# Mutating a nanobody against ribosomal protein bS20

The target was the bacterial small ribosomal subunit protein bS20.

Target sequence: MANTPSALKNIRITERRTSQNNFWRVRMKKALKDLRLNKDKSKTEELARKAQSIISKAAKRRVVHKNKAARLVARIFNK

Starting nanobody (both chains numbered sequentially): QVQLVESGGGLVQAGGSLRLSCAVSGRTFSELAMGWFRQAPGKEREFVAGISWNGRRTYVADSAKGRFTISRDNAKNSVYLQMDSLKPEDTALYYCAAEDFPVKDVSYDERDYDYWGQGTQVTVSS

Predicted complex (target, then binder):
């Protein structure tokens, strides 16, 4: 394992990116699960817009590819 | 580094049976929706069967309905395709595929599947 100052800095940067990716993945999974399991039709639009917002932010953070994000959003609204 | 590894393909006589398996690693399997697709030579890849992340919803394509059964075992990180009453037209390369972040329980569209196995060949002789 490299112990030079530059190598140690790179390891810390990678660990921070991995932690942020996991954060956005967890939020995306929860938003989609909430939408999938929702039985209250009055909340469907609210949950869909919340999921869209989270997915768009995750795409901006490159947690998912923009093409995947666009497909997810399209399927959420089933247009 | 999600990996899907199919097995169980082979040569079988018409009317026979095969059970395909797909082992999944590198992702929490219970969060994935799973599907089987197939591609015969000179044809486009087509949906065969799909199963929701929790196993409660399944769909089998009309061409295989009543003959093929999809199942999953989340403890073994595996999805299965039981193929009975095989016909020569079932001859194809069979692919296991996984959908991360499923929006609906099952998708018939290969574009919704993020990870793919290498395929296992099924050949049904007449």
């Amino acid at each position: 394992m490299a112990n030079t100052p530059s190598a140690l800095k790179n390891i810390r940067i990678t660990e921070r990116r991995t932690s942020q990716n996991n954060f956005w993945r967890v939020r995306m999974k929860k938003a989609l699960k909430d939408l999938r399991l929702n039985k209250d039709k009055s909340k469907t639009e609210e949950l869909a817009r919340k999921a869209q917002s989270i997915i768009s932010k995750a795409a901006k953070r490159r947690v998912v590819h923009k093409n995947k994000a666009a497909r997810l959003v399209a399927r959420i609204f089933n247009k | 580094q999600v990996q899907l590894v199919e097995s169980g393909g082979g040569l079988v006589q018409a009317g026979g049976s095969l059970r395909l398996s797909c082992a999944v690693s590198g992702r929490t399997f219970s969060e994935l929706a799973m599907g089987w697709f197939r591609q015969a030579p000179g044809k486009e890849r087509e949906f065969v069967a799909g199963i929701s992340w929790n196993g409660r919803r399944t769909y089998v394509a009309d061409s295989a309905k009543g003959r093929f059964t999809i199942s999953r075992d989340n403890a073994k990180n595996s999805v299965y395709l039981q193929m009975d009453s095989l016909k020569p037209e079932d001859t194809a390369l069979y692919y296991c595929a996984a959908e991360d972040f499923p929006v609906k329980d099952v998708s018939y569209d290969e574009r919704d599947y993020d990870y793919w196995g290498q395929g296992t060949q099924v050949t049904v002789s007449s």

All structures and outcomes here are model predictions, and none was checked by experiment.

## Round 1: K104R, D105I

In the nanobody's CDR3, K104 grazed target R36 and R75, and D105 grazed R36. Mutating them to arginine and isoleucine was predicted to be highly deleterious. No reliable complex emerged, which such faint contacts did not explain.

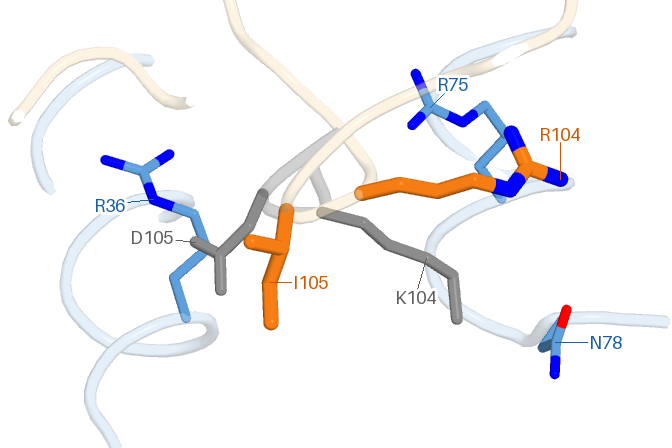
K104R and D105I overlaid on the earlier pose near R36, R75 and N78, with old side chains gray, new ones orange and target residues blue. In every panel, a dashed line is a polar contact in that particular model; the text follows the consensus of the predictions, so the two can differ.

## Round 2: P102A, V103T, S107A

In CDR3, P102 made a backbone hydrogen bond to target R36, V103 rested against L72, R75 and I76, and S107 brushed R75. The variant greatly underperformed the start in silico and could not be placed reliably. Threonine's hydroxyl may have suited valine's greasy surroundings poorly, though no mutation was isolated.

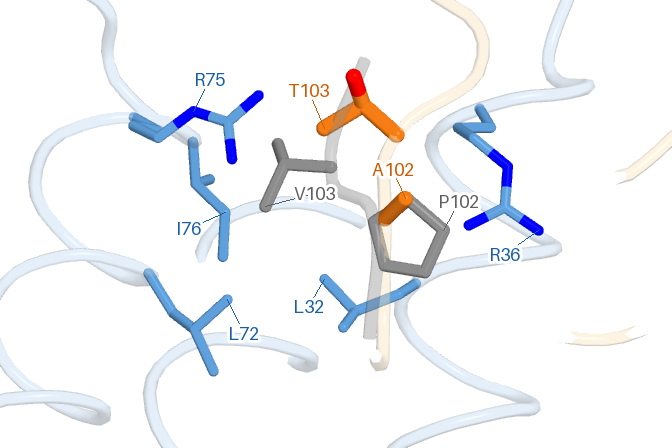
V103T and P102A overlaid on the earlier pose near target R36, L72, R75 and I76.

## Round 3: K104D

This mutation reversed the charge of the lysine skimming target R36 and R75. It was predicted to be severely damaging, leaving no dependable pose. An acid might seem suited to nearby arginines, so the lysine perhaps mattered for loop shape instead.

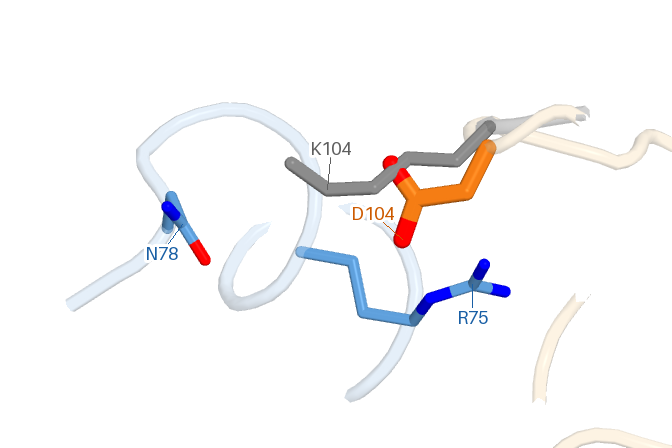
K104D overlaid on the earlier pose near target R75 and N78.

## Round 4: F101L, V103L, S107K

CDR3's F101 lay against target R25, M28, K29, L32 and L72, while V103 met L72, R75 and I76, and S107 brushed R75. The combination was predicted to be neutral, so the start remained the running best.

L101 kept M28, L32 and L72, L103 kept R75 and I76, and K107 leaned on the like-charged R75. Nanobody E31 gained a salt bridge to R25. The leucines probably preserved enough hydrophobic contact.

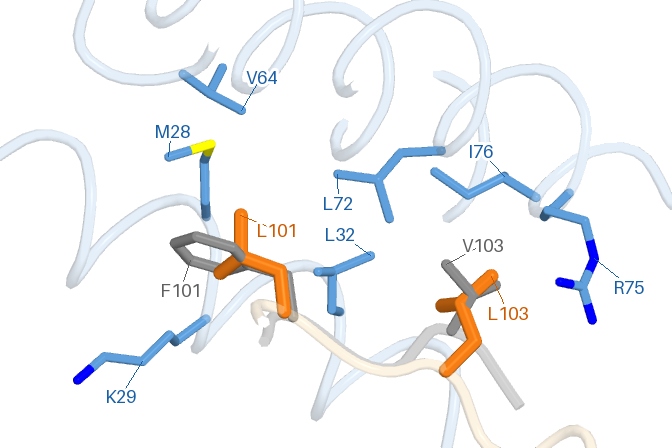
F101L and V103L with target M28, K29, L32, L72, R75 and I76.

## Round 5: D100Y, D105W

In CDR3, D100 formed a salt bridge with target R25 and a backbone hydrogen bond to K68, while D105 grazed R36. With aromatics at both positions, the nanobody was predicted to bind far worse. Its placement became uncertain, plausibly through lost charge pairing or added bulk.

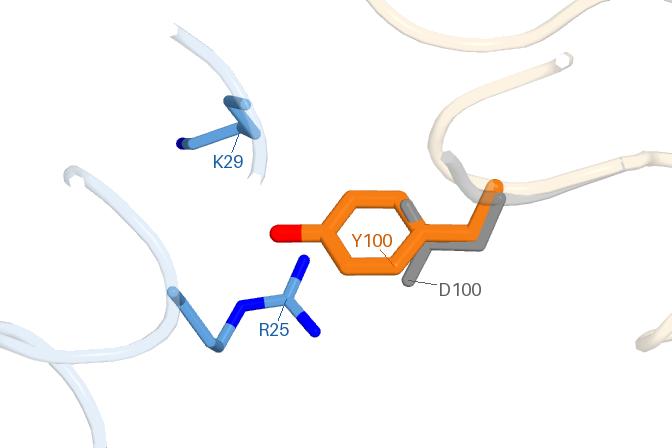
D100Y overlaid on the earlier pose near target R25 and K29.

## Round 6: D105S

Serine replaced the aspartate that lightly touched target R36. This was predicted to be beneficial, and the variant became the running best.

S105 hydrogen-bonded to target R75 through both backbone and side chain. These bonds apparently outweighed the packing lost between nanobody R27, V103 and D114 and target R25, I76 and K68, respectively.

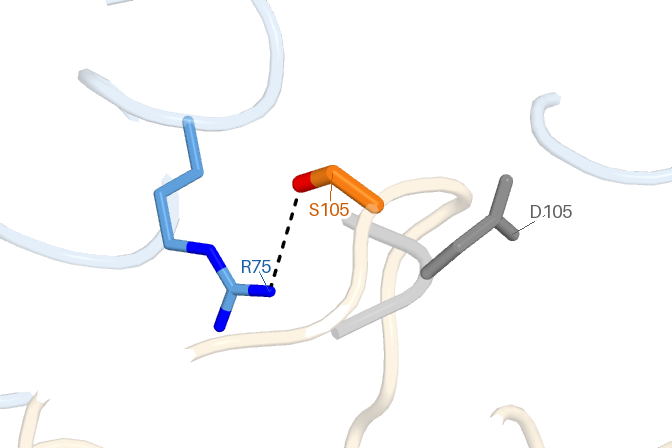
D105S beside target R75, with the old binder overlaid on the new pose.

## Round 7: D100Y, P102D, R111E

D100 paired with target R25, and P102 had its backbone bond to R36. R111, also in CDR3, lay against target R71 and made a backbone hydrogen bond to it despite their like charges. The variant fell far below the running best in silico, with no trustworthy pose. D100Y had now appeared in two poor combinations, making its lost charge a suspect.

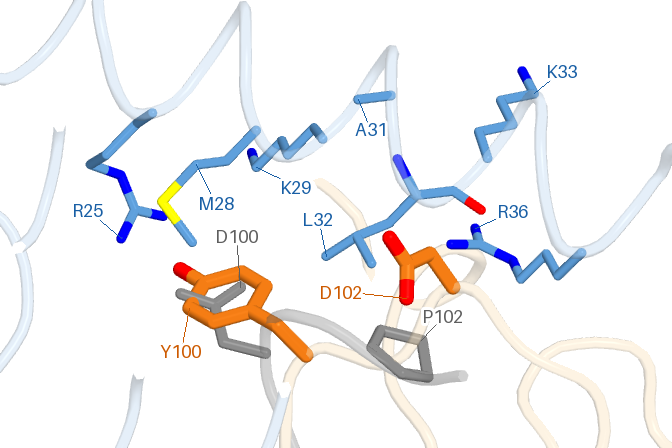
D100Y and P102D overlaid on the earlier pose near target R25, K29, L32 and R36.

## Round 8: F101M, V103K

F101 covered the target patch around M28, L32 and L72, and V103 rested on R75. These mutations were predicted to be strongly deleterious, and no convincing complex formed. Since leucines had been tolerated at both positions, repulsion between the new lysine and R75 was a plausible cause.

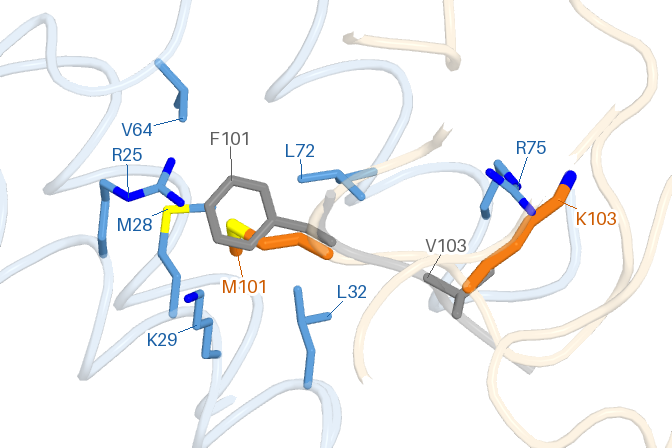
F101M and V103K overlaid on the earlier pose near target M28, L32, L72 and R75.

## Round 9: E31D, P102A

CDR1's E31 formed a salt bridge with target K29, and P102 made its backbone bond to R36. The variant was predicted to bind better and took over as the running best.

D31 bridged to target K33 and R36, while A102 kept the backbone bond and also nestled against R36. Nanobody D100 picked up K29, and F101 reached K68. The gain probably reflected this richer network, though neither mutation could be credited alone.

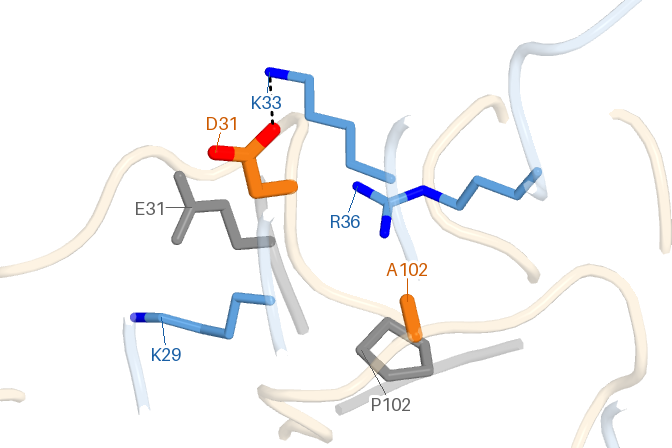
P102A and E31D with target K29, K33 and R36.

## Round 10: F101W

Tryptophan replaced the phenylalanine touching target R25, M28, K29, L32, K68 and L72. It underperformed in silico and was dropped.

W101 kept all of these except K68, and nanobody D100 gained a backbone hydrogen bond to K29. The larger ring may have fitted the patch less comfortably.

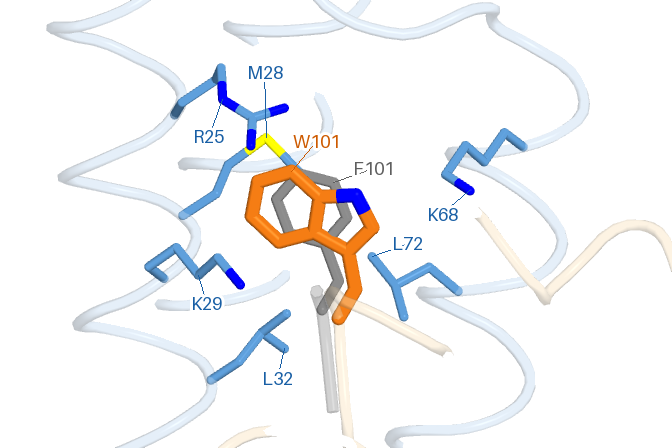
F101W with target R25, M28, K29, L32, K68 and L72.

## Round 11: F101S, R111H, D112N

F101 occupied the hydrophobic patch, R111 lay along target R71, and CDR3's D112 formed salt bridges with R71 and R75. Mutating all three was predicted to be very damaging. The model found no reliable arrangement, probably because hydrophobic packing and charge pairing were removed together.

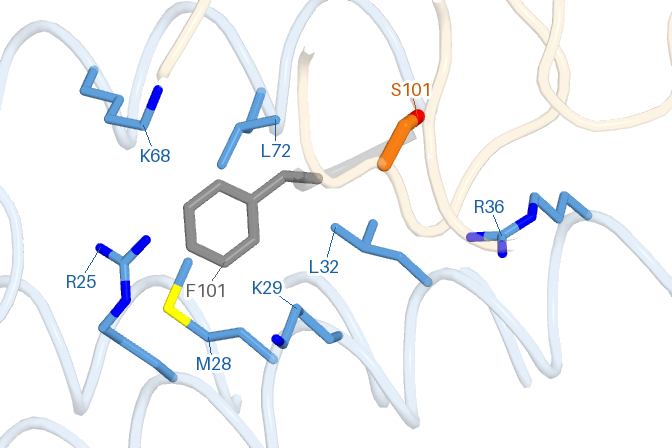
F101S overlaid on the earlier pose near target M28, K29, L32 and L72.

## Round 12: N54D, Y108D

Neither N54 in CDR2 nor Y108 in CDR3 touched the target consistently. Aspartates here were predicted to be neutral and were not kept. They found no lasting partners, which likely explained the indifference.

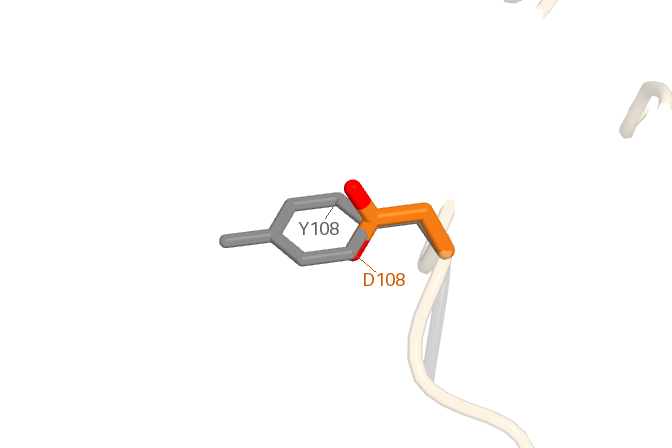
Y108D, with no target residue close enough to be drawn.

## Round 13: N54D, R56D, E99D

CDR2's N54 and R56 had no lasting target contacts, whereas CDR3's E99 formed a salt bridge with target R75. This variant outperformed the running best in silico and replaced it.

D99 kept the bridge, and D54 and D56 stayed unengaged, so the contacts did not explain the gain. Added negative charge may have complemented the basic target, although round 12's extra acids had not helped. The shorter acid at 99 could also have contributed.

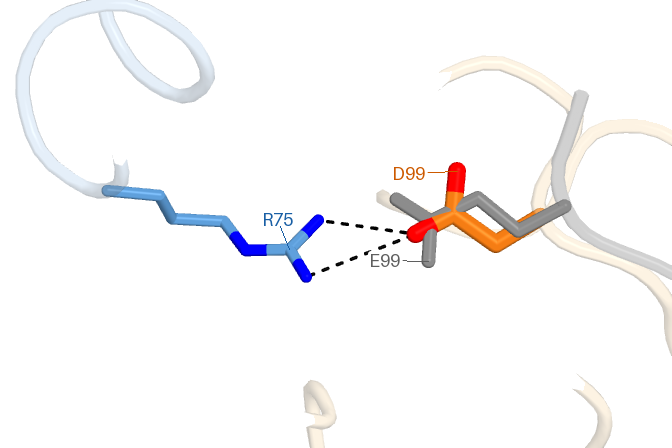
E99D with target R75.

## Round 14: Y108D

Y108, still without a consistent target contact, was mutated alone. The change was predicted to be tolerated without benefit, and the running best stood. D108 also lacked a partner, suggesting that extra negative charge did not help just anywhere.

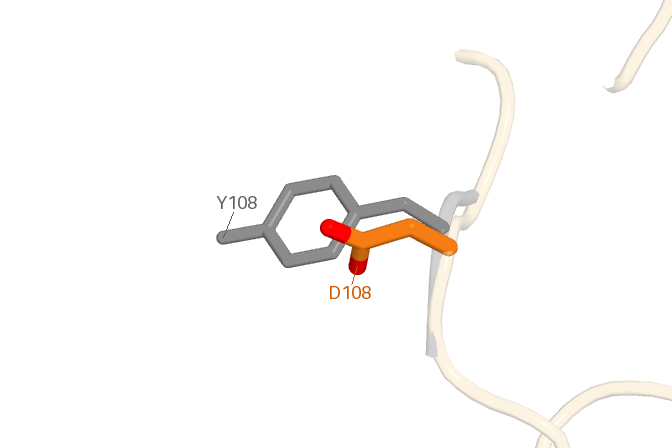
Y108D, with no target residue near enough to show.

## Round 15: D99S, D112S

Nanobody D99 paired with target R75, and D112 with R71. With serines at both positions, predicted binding was much worse. The pose became unreliable, most likely because serine could not replace those salt bridges.

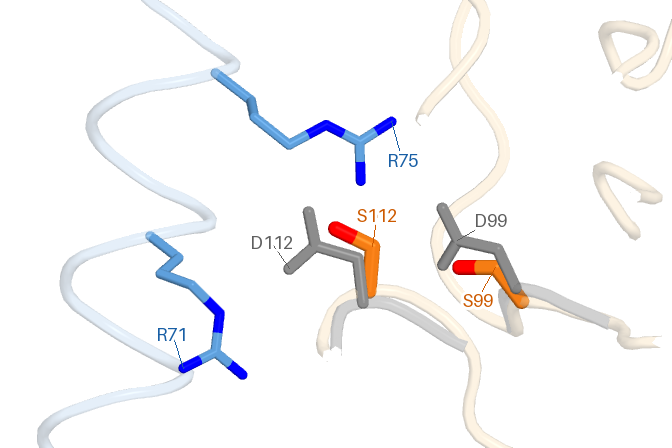
D112S and D99S overlaid on the earlier pose near target R71 and R75.

## Round 16: V103W, R111Y

V103 rested on target R75, while R111 lay against R71 and made a backbone bond to it. The aromatic replacements were predicted to be highly deleterious, yielding no dependable complex. Tryptophan may have crowded a site that had accommodated valine and leucine, but R111Y could equally have been responsible.

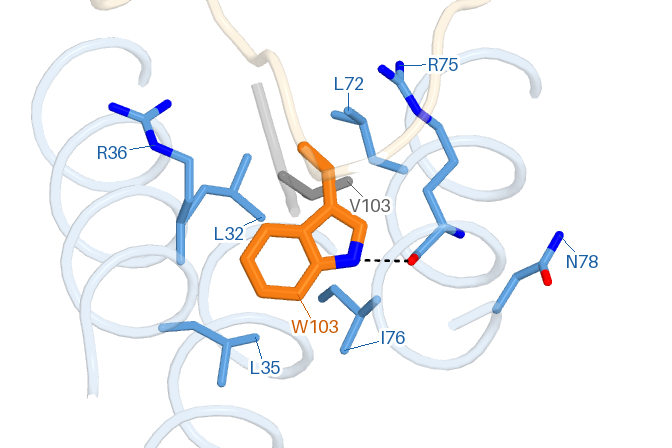
V103W with target L32, R36, L72, R75 and I76.

## Round 17: R27L, F101Y

CDR1's R27 sat near the like-charged target R25 and K29, and F101 covered the hydrophobic patch. The pair was predicted to be advantageous and became the running best.

L27 made no lasting target contact, while Y101 retained M28, K29, L32, K68 and L72 but lost R25. Relief of repulsion at 27, with a similar ring kept at 101, was a plausible explanation, though the two effects were not separated.

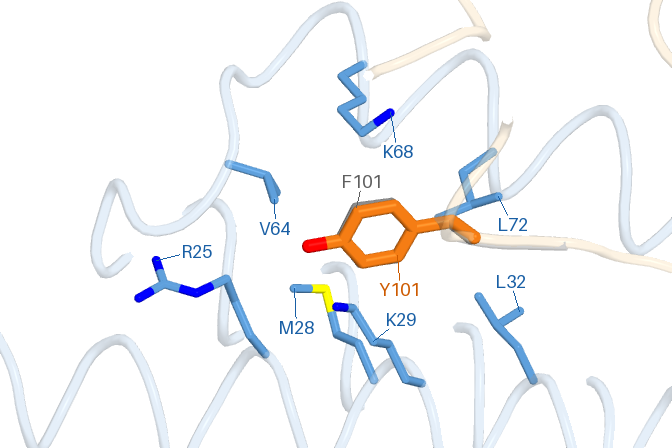
F101Y with target M28, K29, L32, K68 and L72.

## Round 18: D109N, D112G

In CDR3, D109 only brushed target R71, whereas D112 formed a salt bridge with it. The variant underperformed badly in silico and had no credible pose. Removing both acids beside R71 probably cost an anchor, and glycine may have loosened the loop.

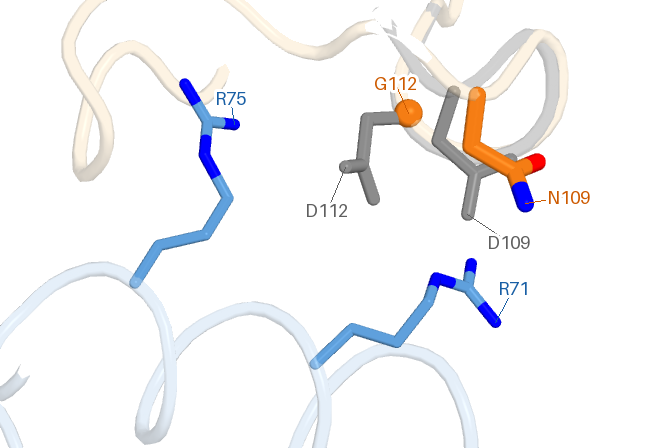
D112G and D109N overlaid on the earlier pose near target R71 and R75.

## Round 19: D99W, V103K

Both original residues engaged target R75, D99 by a salt bridge and V103 by packing. The mutant was predicted to bind far worse and could not be positioned reliably. Losing an acid while adding a positive charge likely made the loop a poor match for that arginine.

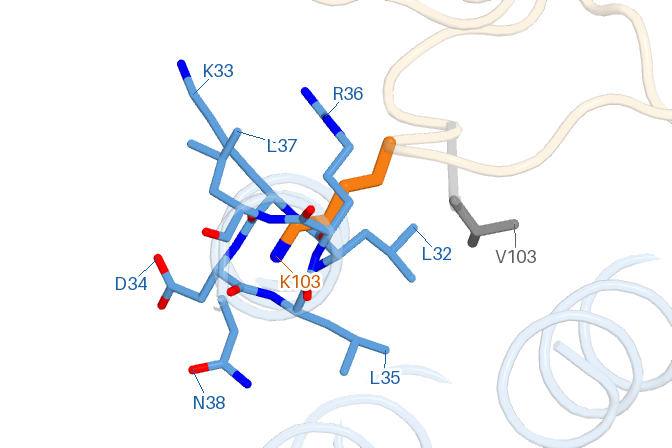
V103K overlaid on the earlier pose near target L32, L35 and R36.

## What the predictions favor against bS20

The best design overall came from round 17 and carried R27L, E31D, N54D, R56D, E99D, F101Y, P102A and D105S. It was predicted to bind far better than the start, with a confidently modelled interface.

Final sequence: QVQLVESGGGLVQAGGSLRLSCAVSGLTFSDLAMGWFRQAPGKEREFVAGISWDGDRTYVADSAKGRFTISRDNAKNSVYLQMDSLKPEDTALYYCAADDYAVKSVSYDERDYDYWGQGTQVTVSS

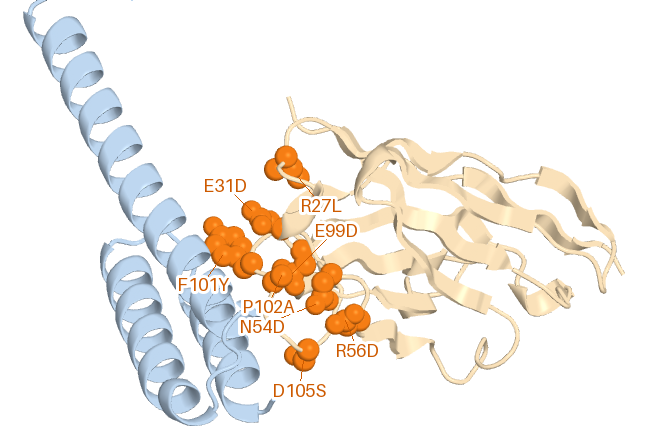
The final complex, with the target pale blue, the nanobody pale orange and side chains that differ from the start as orange spheres.

The predictions favor a hydrophobic anchor ringed by acids on this basic, mostly helical surface. Nanobody position 101 provides the anchor against target M28, L32 and L72 and the neighboring K29 and K68. Phenylalanine or tyrosine suits it, leucine was tolerated in combination, and tryptophan scored worse.

The acids sit opposite specific target charges: D31 with K33 and R36, D99 with R75, D100 with K29, D112 with R71, and D114 with K68. Every variant that removed the acid at 99, 100 or 112 fared far worse in silico, though always alongside other mutations.

Around target R36, the models favor a small residue such as A102 with its backbone bond, supported by packing from nanobody K104 and from W53, which also touches L37. At target R75, they favor a modest aliphatic residue at 103 and hydrogen bonding from S105. Nanobody R111 is best retained despite its like charge with R71, since all its replacements occurred in poor combinations.

The predictions argue against an acid at 104 and, less directly, against polar, charged or very bulky residues at 103 and a positive charge at 27. They show no reward for an acid at 108, where it has no partner.